The target is a putative endonuclease from bacteria.

Target sequence: MEDLYFVYIIYSPKINQFYIGSTNDLEARLRHHNSGATPSTKKGAPEWTIRYIEDFQTKSDALKREIQIKRKKSRKYIDFLISSAG

Starting nanobody, numbered sequentially along the chain: EVQVVESGGGLVQPGGSLRLSCAASGFTQPDSESLLAWYRQAPGNQHERVAIIFGSGVISYPDSVKGRFTISRDNAKNTGYLQMNSLKSEDTAVYYCARSDRTPRTDKKYYYWGQGTQVTVSS

Folding the sequences together gives this model.
Amino acid sequence: MEDLYFVYIIYSPKINQFYIGSTNDLEARLRHHNSGATPSTKKGAPEWTIRYIEDFQTKSDALKREIQIKRKKSRKYIDFLISSAG
Amino acid sequence: EVQVVESGGGLVQPGGSLRLSCAASGFTQPDSESLLAWYRQAPGNQHERVAIIFGSGVISYPDSVKGRFTISRDNAKNTGYLQMNSLKSEDTAVYYCARSDRTPRTDKKYYYWGQGTQVTVSS
């Protein structure tokens, strides 16, 4: 068994927006987003919560999936992912 | 070095229940900050996550088990659990527990897995 990498979608009701990223340490990454130190997510801090995750064994696969989701530029697609997953 | 041991698997009829346990030891970080996750693998399939609880307390399940499986943990005993209800034949798999640990010196997160416990749902 190996490492875990996560592609994640977080949501902030403060700004009614989603953010997509990937990491091997989701808890630390979420704390960083909610600390307000990340410019792209600062406006939603500290109300970011996890709404979707996908698991990968390699960083490369997680990055590919993150890019794929981001390139859709579709809130409807994000809603689909969230509704179809746990 | 973290050690992870699963137990509680077995043979059960459809509609039945099982409770899996995940005993862990050897953490360098507090147990409460360690991720706890359950994965399963049937022959010929990739690993599928069936439950996760993060150190923050956030819990997630895929739709395939949502409402039927419940993940929990007792941090004082360094033990995680998976309560599996309304079991179906498609739940037949080897179930693996995963835990995380973070080294204080490098702040790197590592994942540790048990050897698995077999769950068989058969009429």
């Amino acid at each position: 068994m190996e490492d875990l990498y996560f592609v994640y979608i977080i949501y902030s009701p403060k700004i009614n927006q989603f953010y997509i990223g990937s990491t091997n340490d989701l808890e630390a990454r979420l704390r960083h987003h909610n600390s307000g130190a990340t410019p792209s997510t600062k406006k939603g801090a500290p109300e970011w919560t996890i709404r979707y995750i996908e698991d990968f064994q390699t960083k490369s696969d997680a990055l590919k999936r993150e890019i794929q989701i981001k390139r859709k530029k579709s809130r409807k697609y994000i809603d689909f992912l969230i509704s179809s997953a746990g | 070095e973290v050690q992870v041991v699963e137990s509680g698997g077995g043979l059960v009829q459809p509609g039945g229940s099982l409770r899996l346990s995940c005993a862990a030891s050897g953490f360098t970080q507090p147990d409460s900050e360690s991720l706890l996750a359950w994965y399963r693998q049937a022959p010929g399939n990739q690993h599928e996550r069936v439950a996760i609880i993060f150190g923050s307390g956030v819990i997630s399940y895929p739709d395939s088990v949502k409402g039927r499986f419940t993940i929990s943990r007792d941090n004082a005993k360094n033990t995680g659990y998976l309560q599996m209800n309304s079991l179906k034949s498609e739940d037949t798999a080897v179930y693996y527990c995963a835990r995380s640990d973070r080294t204080p010196r490098t702040d790197k997160k590592y994942y540790y897995w048990g050897q698995g416990t077999q769950v068989t749902v058969s009429s």

All structures and binding effects described here are computed estimates, and confirming them would take experiments.

## Variant 1: positions 55, 102 and 111

The binder takes three swaps: glycine 55 to asparagine in CDR2, and arginine 102 to lysine and tyrosine 111 to histidine in CDR3. Predicted binding is essentially unchanged, so the starting design remains the incumbent, the best design so far.

Asn55 keeps the backbone hydrogen bond to target Glu27 and also rests against that residue. Lys102 loses arginine's salt bridge to target Asp25, but escapes the like charge of target Arg31. Tyr111 lies against target Leu4 and hydrogen-bonds to the backbone of Asn24; histidine keeps both partners and adds bonds to Asp3 and Leu4. Gains and losses may cancel, though the individual effects cannot be separated.

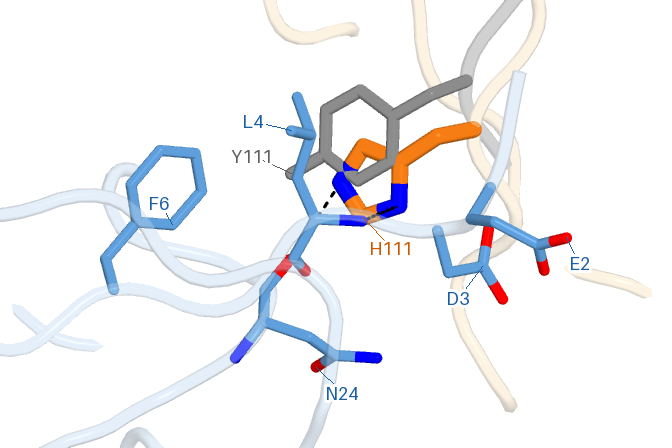
Tyrosine 111 to histidine, with the old side chain in gray, the new one in orange, and target residues including Asp3, Leu4 and Asn24 in blue. In every panel, a dashed line is a polar contact in that particular model; a bond that most other predictions lack is treated as absent in the text.

## Variant 2: position 109

Swapping lysine 109 to isoleucine in CDR3 is computed to be favorable, and this variant becomes the incumbent.

Lysine forms salt bridges with target Asp25 and Glu27. Isoleucine gives these up and sits against Asn24 and Asp25, while binder Ser56 gains a hydrogen bond to Glu27. Exposed salt bridges often contribute little, because charged groups must shed water to pair. That may be why these can be spared.

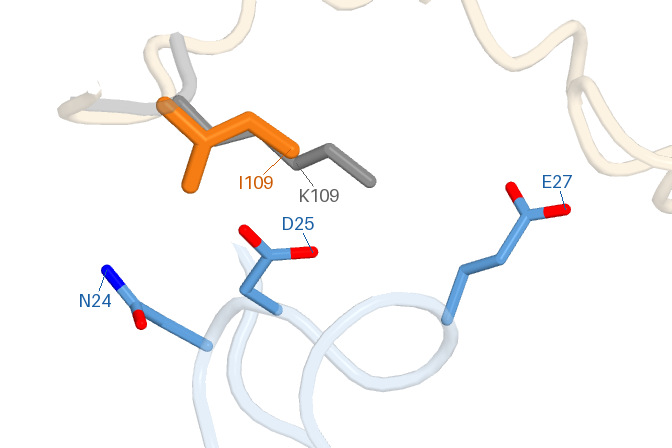
Lysine 109 to isoleucine, beside target Asn24, Asp25 and Glu27.

## Variant 3: positions 56, 103 and 109

Serine 56 to aspartate in CDR2 joins threonine 103 to aspartate and isoleucine 109 to proline in CDR3. The variant comes out behind the incumbent in the prediction.

Ser56 hydrogen-bonds to target Glu27, whereas aspartate loses those bonds and puts one negative charge near another. Pro109 still touches target Asp25 but no longer Asn24, and position 103 has no lasting contact in either form. Repulsion is a plausible cost, but the proline could also contribute.

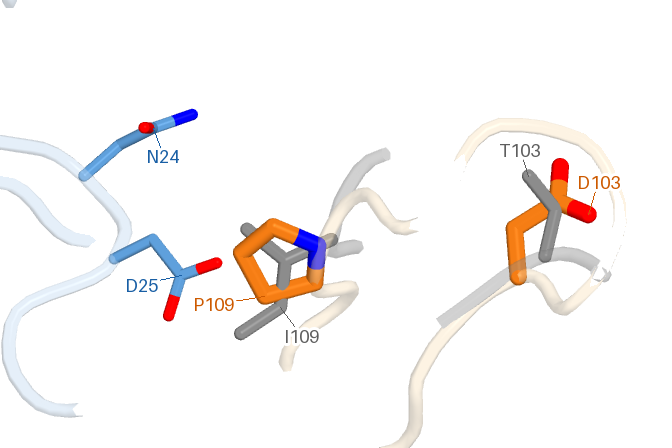
Isoleucine 109 to proline and threonine 103 to aspartate, with target Asn24 and Asp25.

## Variant 4: position 111

Tyrosine 111 to histidine now appears alone. Predicted binding is far weaker, and the incumbent stays.

In the incumbent, this CDR3 tyrosine lies against target Asp3 and Leu4 and hydrogen-bonds to the Asn24 backbone. With histidine, the binder cannot be placed reliably, so there are no new contacts to interpret. Variant 1 tolerates the same swap alongside different residues at 55, 102 and 109, which suggests that its effect depends on the surrounding sequence.

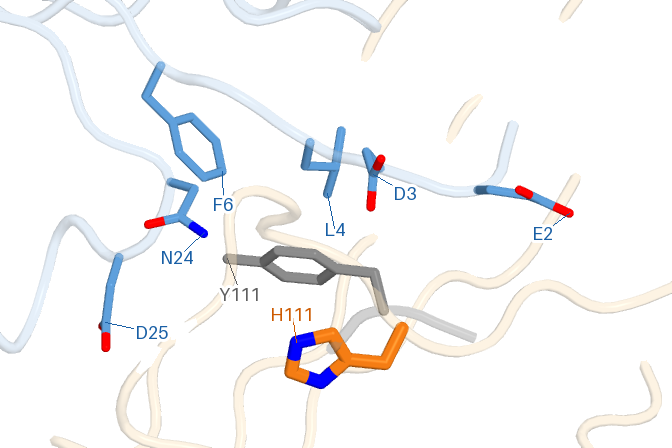
Tyrosine 111 to histidine, overlaid on the incumbent's pose near target Asp3, Leu4 and Asn24.

## Variant 5: position 31

In CDR1, the swap is aspartate 31 to isoleucine. Its predicted effect is neutral, and it is not kept.

Neither side chain makes lasting contact with the target. Binder Leu35 picks up a contact with target Phe6, without apparent benefit.

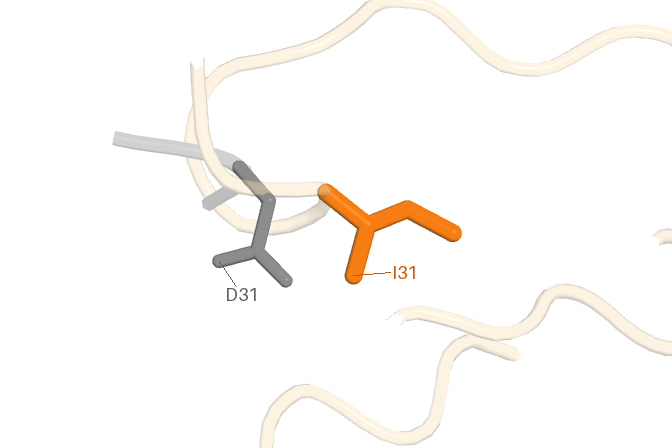
Aspartate 31 to isoleucine, with no target residue near enough to draw.

## Variant 6: position 109

On its own, isoleucine 109 to proline gives a poorer predicted binder, so isoleucine stays.

Both residues touch target Asn24 and Asp25, while binder His47 trades contact with target Met1 for a hydrogen bond to Gln57. These contacts do not explain the loss. Proline restricts the backbone and lacks an amide hydrogen, so it may suit this stretch of CDR3 poorly.

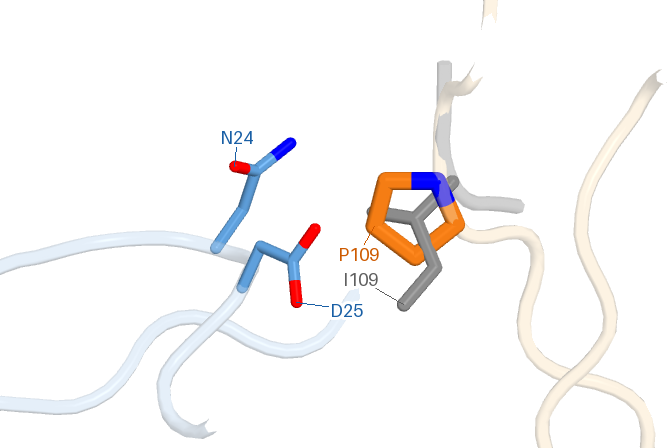
Isoleucine 109 to proline, next to target Asn24 and Asp25.

## Variant 7: positions 60, 61 and 111

This variant combines serine 60 to proline and tyrosine 61 to glutamate in CDR2 with tyrosine 111 to tryptophan in CDR3. The predicted effect is negative, and none is carried forward.

Pro60 loses serine's faint contact with target Ile53, and position 61 has no steady partner before or after. Trp111 touches target Leu4 and Phe6 but gives up Asp3 and the bond to Asn24. Binder Phe54 also leaves target Leu26 and Ile53 for Ile50, as binder Ile59 meets Ile50 and Ile53. Either the rearranged CDR2 contacts or the lost hydrogen bond could be responsible.

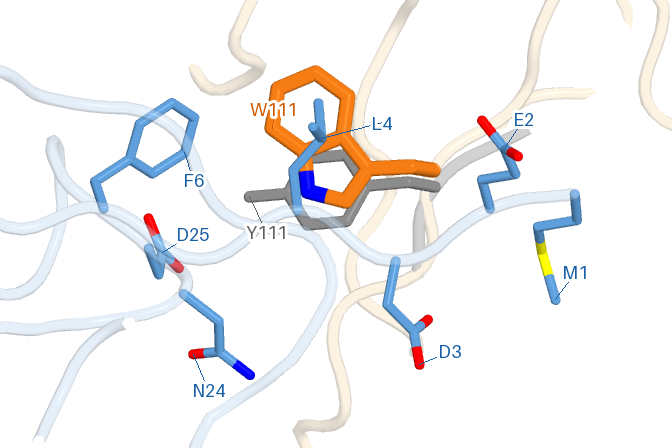
Tyrosine 111 to tryptophan, among target Asp3, Leu4, Phe6 and Asn24.

## Variant 8: position 60

Serine 60 to threonine, in CDR2, comes out level in the prediction, leaving the incumbent in place.

With its extra methyl group, threonine settles against Ile53, on a target strand that serine only grazes. Binder His47 also gains a hydrogen bond to target Gln57. The added nonpolar surface may be too small to matter.

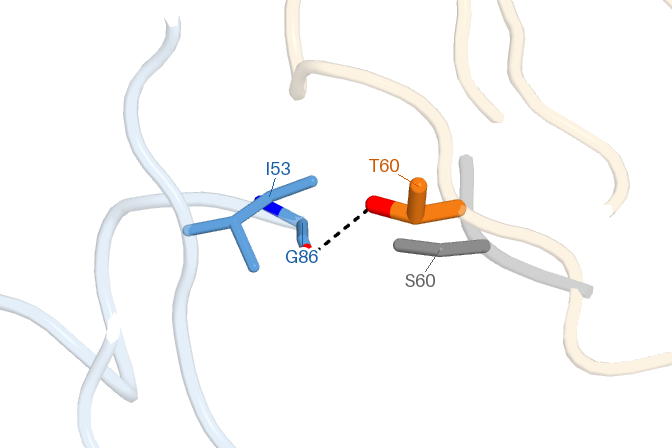
Serine 60 to threonine, with target Ile53 and Gly86.

## Variant 9: positions 54, 56 and 111

Phenylalanine 54 to valine and serine 56 to asparagine in CDR2 accompany tyrosine 111 to tryptophan. Together they are computed to be unfavorable and are dropped.

Phe54 spans target Leu26 and Glu27 on a helix and Ile53 on a strand; the shorter valine only brushes Leu26 and Ile53. Asn56 bonds to the backbone of target Ile50 instead of Glu27, and binder Gly55 loses its Glu27 bond too. Trp111 again lacks the bond to target Asn24. Any of these losses could contribute, and a new salt bridge from binder Arg102 to Glu27 apparently does not offset them.

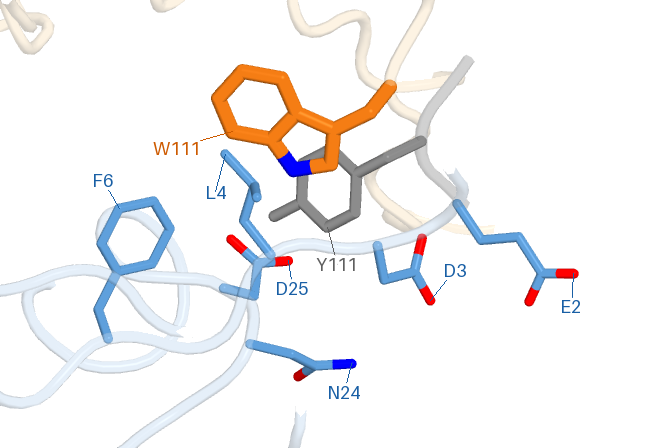
Tyrosine 111 to tryptophan, near target Asp3, Leu4, Phe6 and Asn24.

## Variant 10: position 54

Changing phenylalanine 54 to arginine makes a much poorer predicted binder, and the incumbent stands.

No dependable binding arrangement emerges for this variant. The CDR2 ring it replaces lies against target Leu26, Glu27 and Ile53. Although arginine could in principle pair with the glutamate, its charge is probably a poor match for the two hydrophobic neighbors.

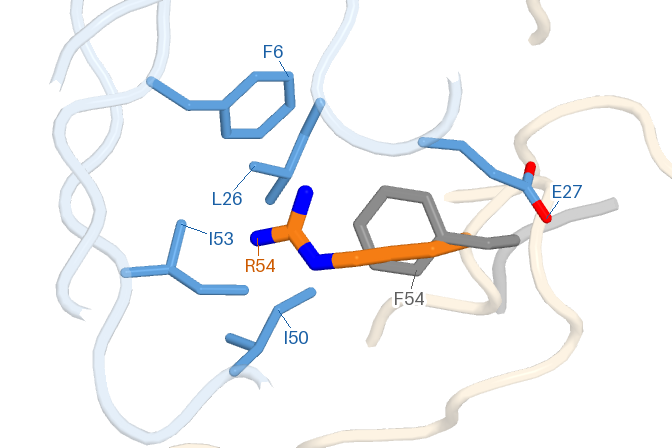
Phenylalanine 54 to arginine, overlaid on the incumbent's pose beside target Leu26, Glu27 and Ile53.

## Variant 11: position 60

With serine 60 to isoleucine, predicted binding is stronger. This variant, carrying Ile60 and Ile109, becomes the incumbent.

Isoleucine turns serine's glancing contact with target Ile53 into proper packing, although binder Phe54 loses touch with that residue. Threonine reaches the same partner without a gain, so the benefit plausibly comes from burying a larger, wholly nonpolar side chain.

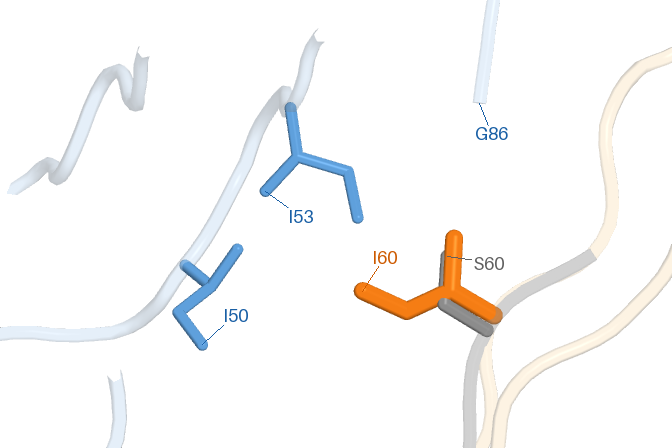
Serine 60 to isoleucine, with target Ile50, Ile53 and Gly86.

## Variant 12: positions 60, 103 and 109

Isoleucine 60 to phenylalanine in CDR2 arrives with threonine 103 to aspartate and isoleucine 109 to leucine in CDR3. The variant comes out ahead in the prediction, and all three swaps pass into the new incumbent.

Where Ile60 meets only target Ile53, Phe60 lies along the strand across Ile50, Arg51, Tyr52 and Ile53. Binder Phe54 also regains Ile53. Like the threonine before it, Asp103 has no steady partner, and Leu109 keeps target Asp25 but loses Asn24. The ring's broad coverage is the likeliest source of the gain, although that swap is not tested alone.

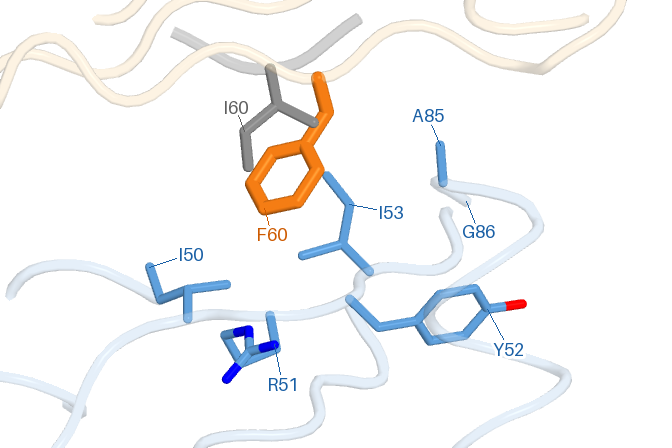
Isoleucine 60 to phenylalanine, alongside target Ile50, Arg51, Tyr52 and Ile53.

## Variant 13: position 61

Tyrosine 61 to valine, in CDR2, leaves predicted binding about the same and is not adopted.

Tyrosine only skims Ala85 and Gly86 at the target's C-terminus, and valine skims Ala85. Despite sitting next to binder Phe60, this ring seems to have little contact to lose.

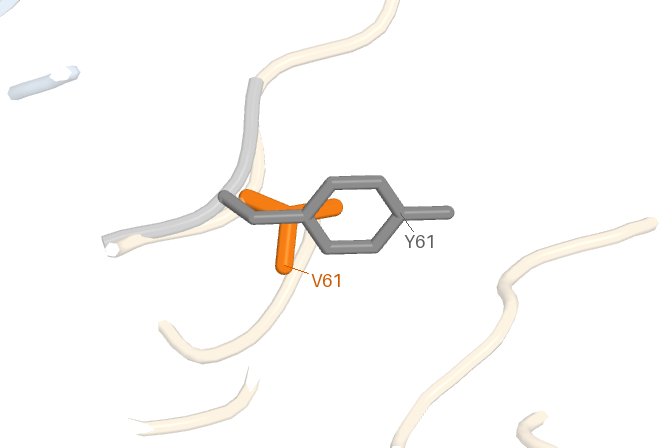
Tyrosine 61 to valine, with no target residue close enough to be shown.

## Variant 14: position 109

Returning leucine 109 to isoleucine is computed to be neutral, so the incumbent keeps leucine.

Isoleucine restores contact with target Asn24 while holding Asp25, yet the two isomers appear interchangeable. This helps interpret variant 12, whose gain probably owes little to the swap at 109.

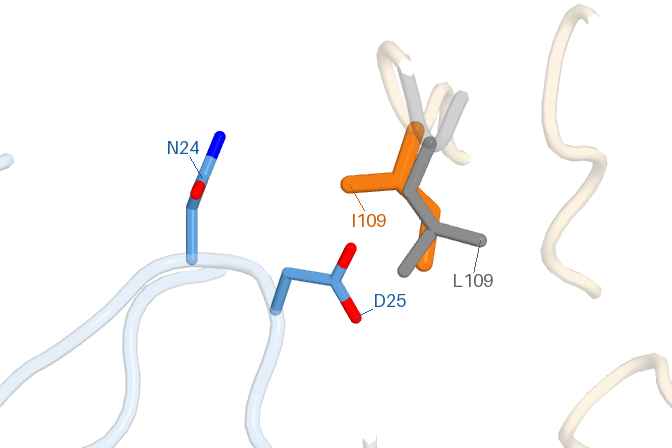
Leucine 109 to isoleucine, beside target Asn24 and Asp25.

## Variant 15: position 111

The swap here is tyrosine 111 to aspartate. Its predicted effect is strongly negative, and tyrosine is retained.

Aspartate holds none of tyrosine's contacts with target Asp3, Leu4 and Asn24. A short, charged side chain cannot cover a leucine as a ring does, and it may be unwelcome in this acidic region. Some contacts form elsewhere, but binder Arg102 loses its salt bridge to target Asp25, and binder Ser56 and Trp113 lose hydrogen bonds to target Glu27 and Glu2, respectively. The tyrosine may therefore help seat the wider interface.

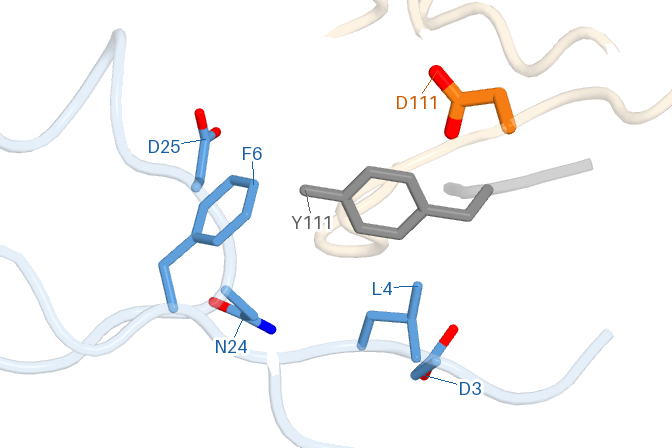
Tyrosine 111 to aspartate, with target Asp3, Leu4, Asn24 and Asp25.

## Variant 16: position 29

Glutamine 29 to glutamate, in CDR1, makes no appreciable difference to the prediction, and the incumbent is unchanged.

Neither residue engages the target steadily, so the added charge presumably has little to attract or repel there.

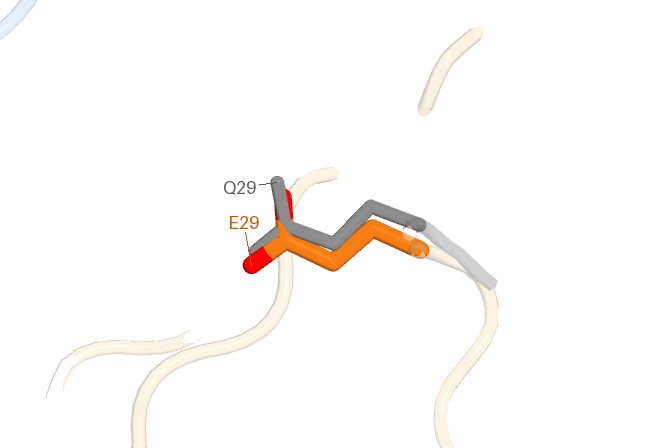
Glutamine 29 to glutamate, with no target residue within drawing range.

## Variant 17: positions 33, 54 and 111

Each CDR takes a swap: glutamate 33 to aspartate, phenylalanine 54 to valine and tyrosine 111 to valine. Predicted binding is weaker, and the set is discarded.

Position 33 only grazes target Glu27 in either form. Val54 is left at the fringe of target Leu26, Glu27, Ile50 and Ile53, while Val111 scarcely reaches Leu4 and makes no bond to Asn24. Valine is hydrophobic but probably too short to stand in for these rings, though the cost cannot be divided among the swaps.

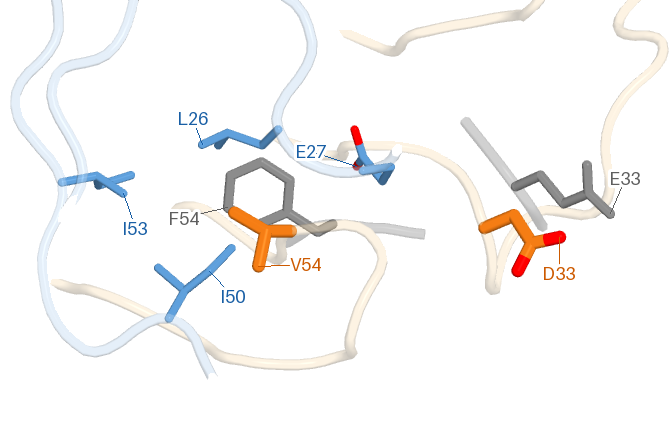
Phenylalanine 54 to valine and glutamate 33 to aspartate, near target Leu26, Glu27, Ile50 and Ile53.

## Variant 18: positions 52, 54 and 55

CDR2 receives isoleucine 52 to aspartate, phenylalanine 54 to arginine and glycine 55 to glutamine. This variant comes out far behind in the prediction and is not kept.

In the incumbent, Ile52 rests on target Phe6, Phe54 covers target Leu26, Glu27 and Ile53, and the Gly55 backbone bonds to Glu27. The variant's placement is too uncertain to describe. Two charges in a largely nonpolar patch are a likely problem, but Arg54 alone is already very costly in variant 10, so the other swaps cannot be judged.

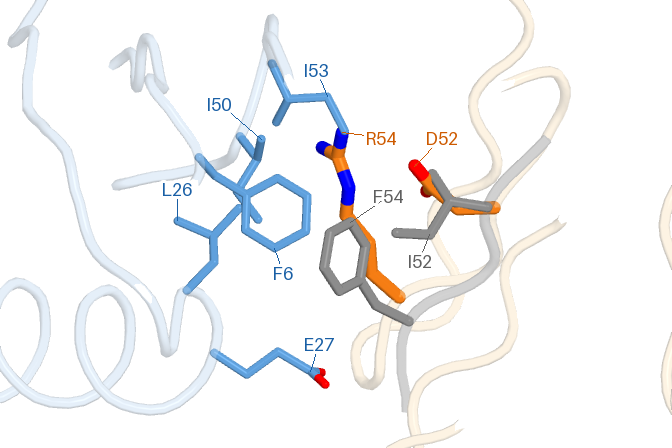
Phenylalanine 54 to arginine and isoleucine 52 to aspartate, overlaid on the incumbent's pose near target Phe6, Leu26, Glu27 and Ile53.

## The resulting design

The best design overall is variant 12, a far better predicted binder than the start, with a confidently modelled interface. Its net swaps are serine 60 to phenylalanine, threonine 103 to aspartate and lysine 109 to leucine.

Final sequence: EVQVVESGGGLVQPGGSLRLSCAASGFTQPDSESLLAWYRQAPGNQHERVAIIFGSGVIFYPDSVKGRFTISRDNAKNTGYLQMNSLKSEDTAVYYCARSDRDPRTDKLYYYWGQGTQVTVSS

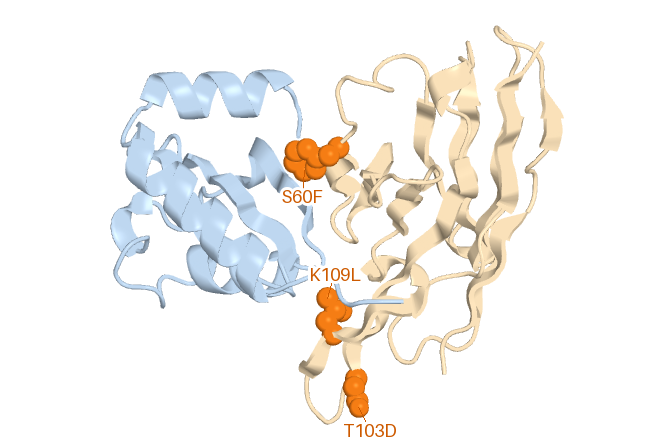
The whole final complex, with the target in pale blue, the binder in pale orange and the side chains that differ from the start as orange spheres.

## What this target wants

The predictions favor aromatic side chains at three binder positions: Phe54 against target Leu26, Glu27 and Ile53; Phe60 along the strand from Ile50 to Ile53; and Tyr111 over Asp3 and Leu4, hydrogen-bonded to the Asn24 backbone. At binder position 109 they favor leucine or isoleucine over lysine, even beside acidic target residues.

Around these, the favored design keeps Gly55 and Ser56 bonded to target Glu27, Ile52 against target Phe6, and Arg102 paired with target Asp25. Its framework also takes part, with Tyr39 and Arg49 engaging target Asp55 and Trp113 touching target Leu4, though no swap tests these three.

The predictions argue against arginine at 54, proline at 109 and aspartate at 111, and histidine at 111 is tolerated in only one combination. Valine at 54 or 111, tryptophan at 111, proline at 60 and aspartate or asparagine at 56 are suspect, but appear only alongside other swaps. Single swaps at 29, 31 and 61, which have little or no target contact, leave predicted binding about where it is.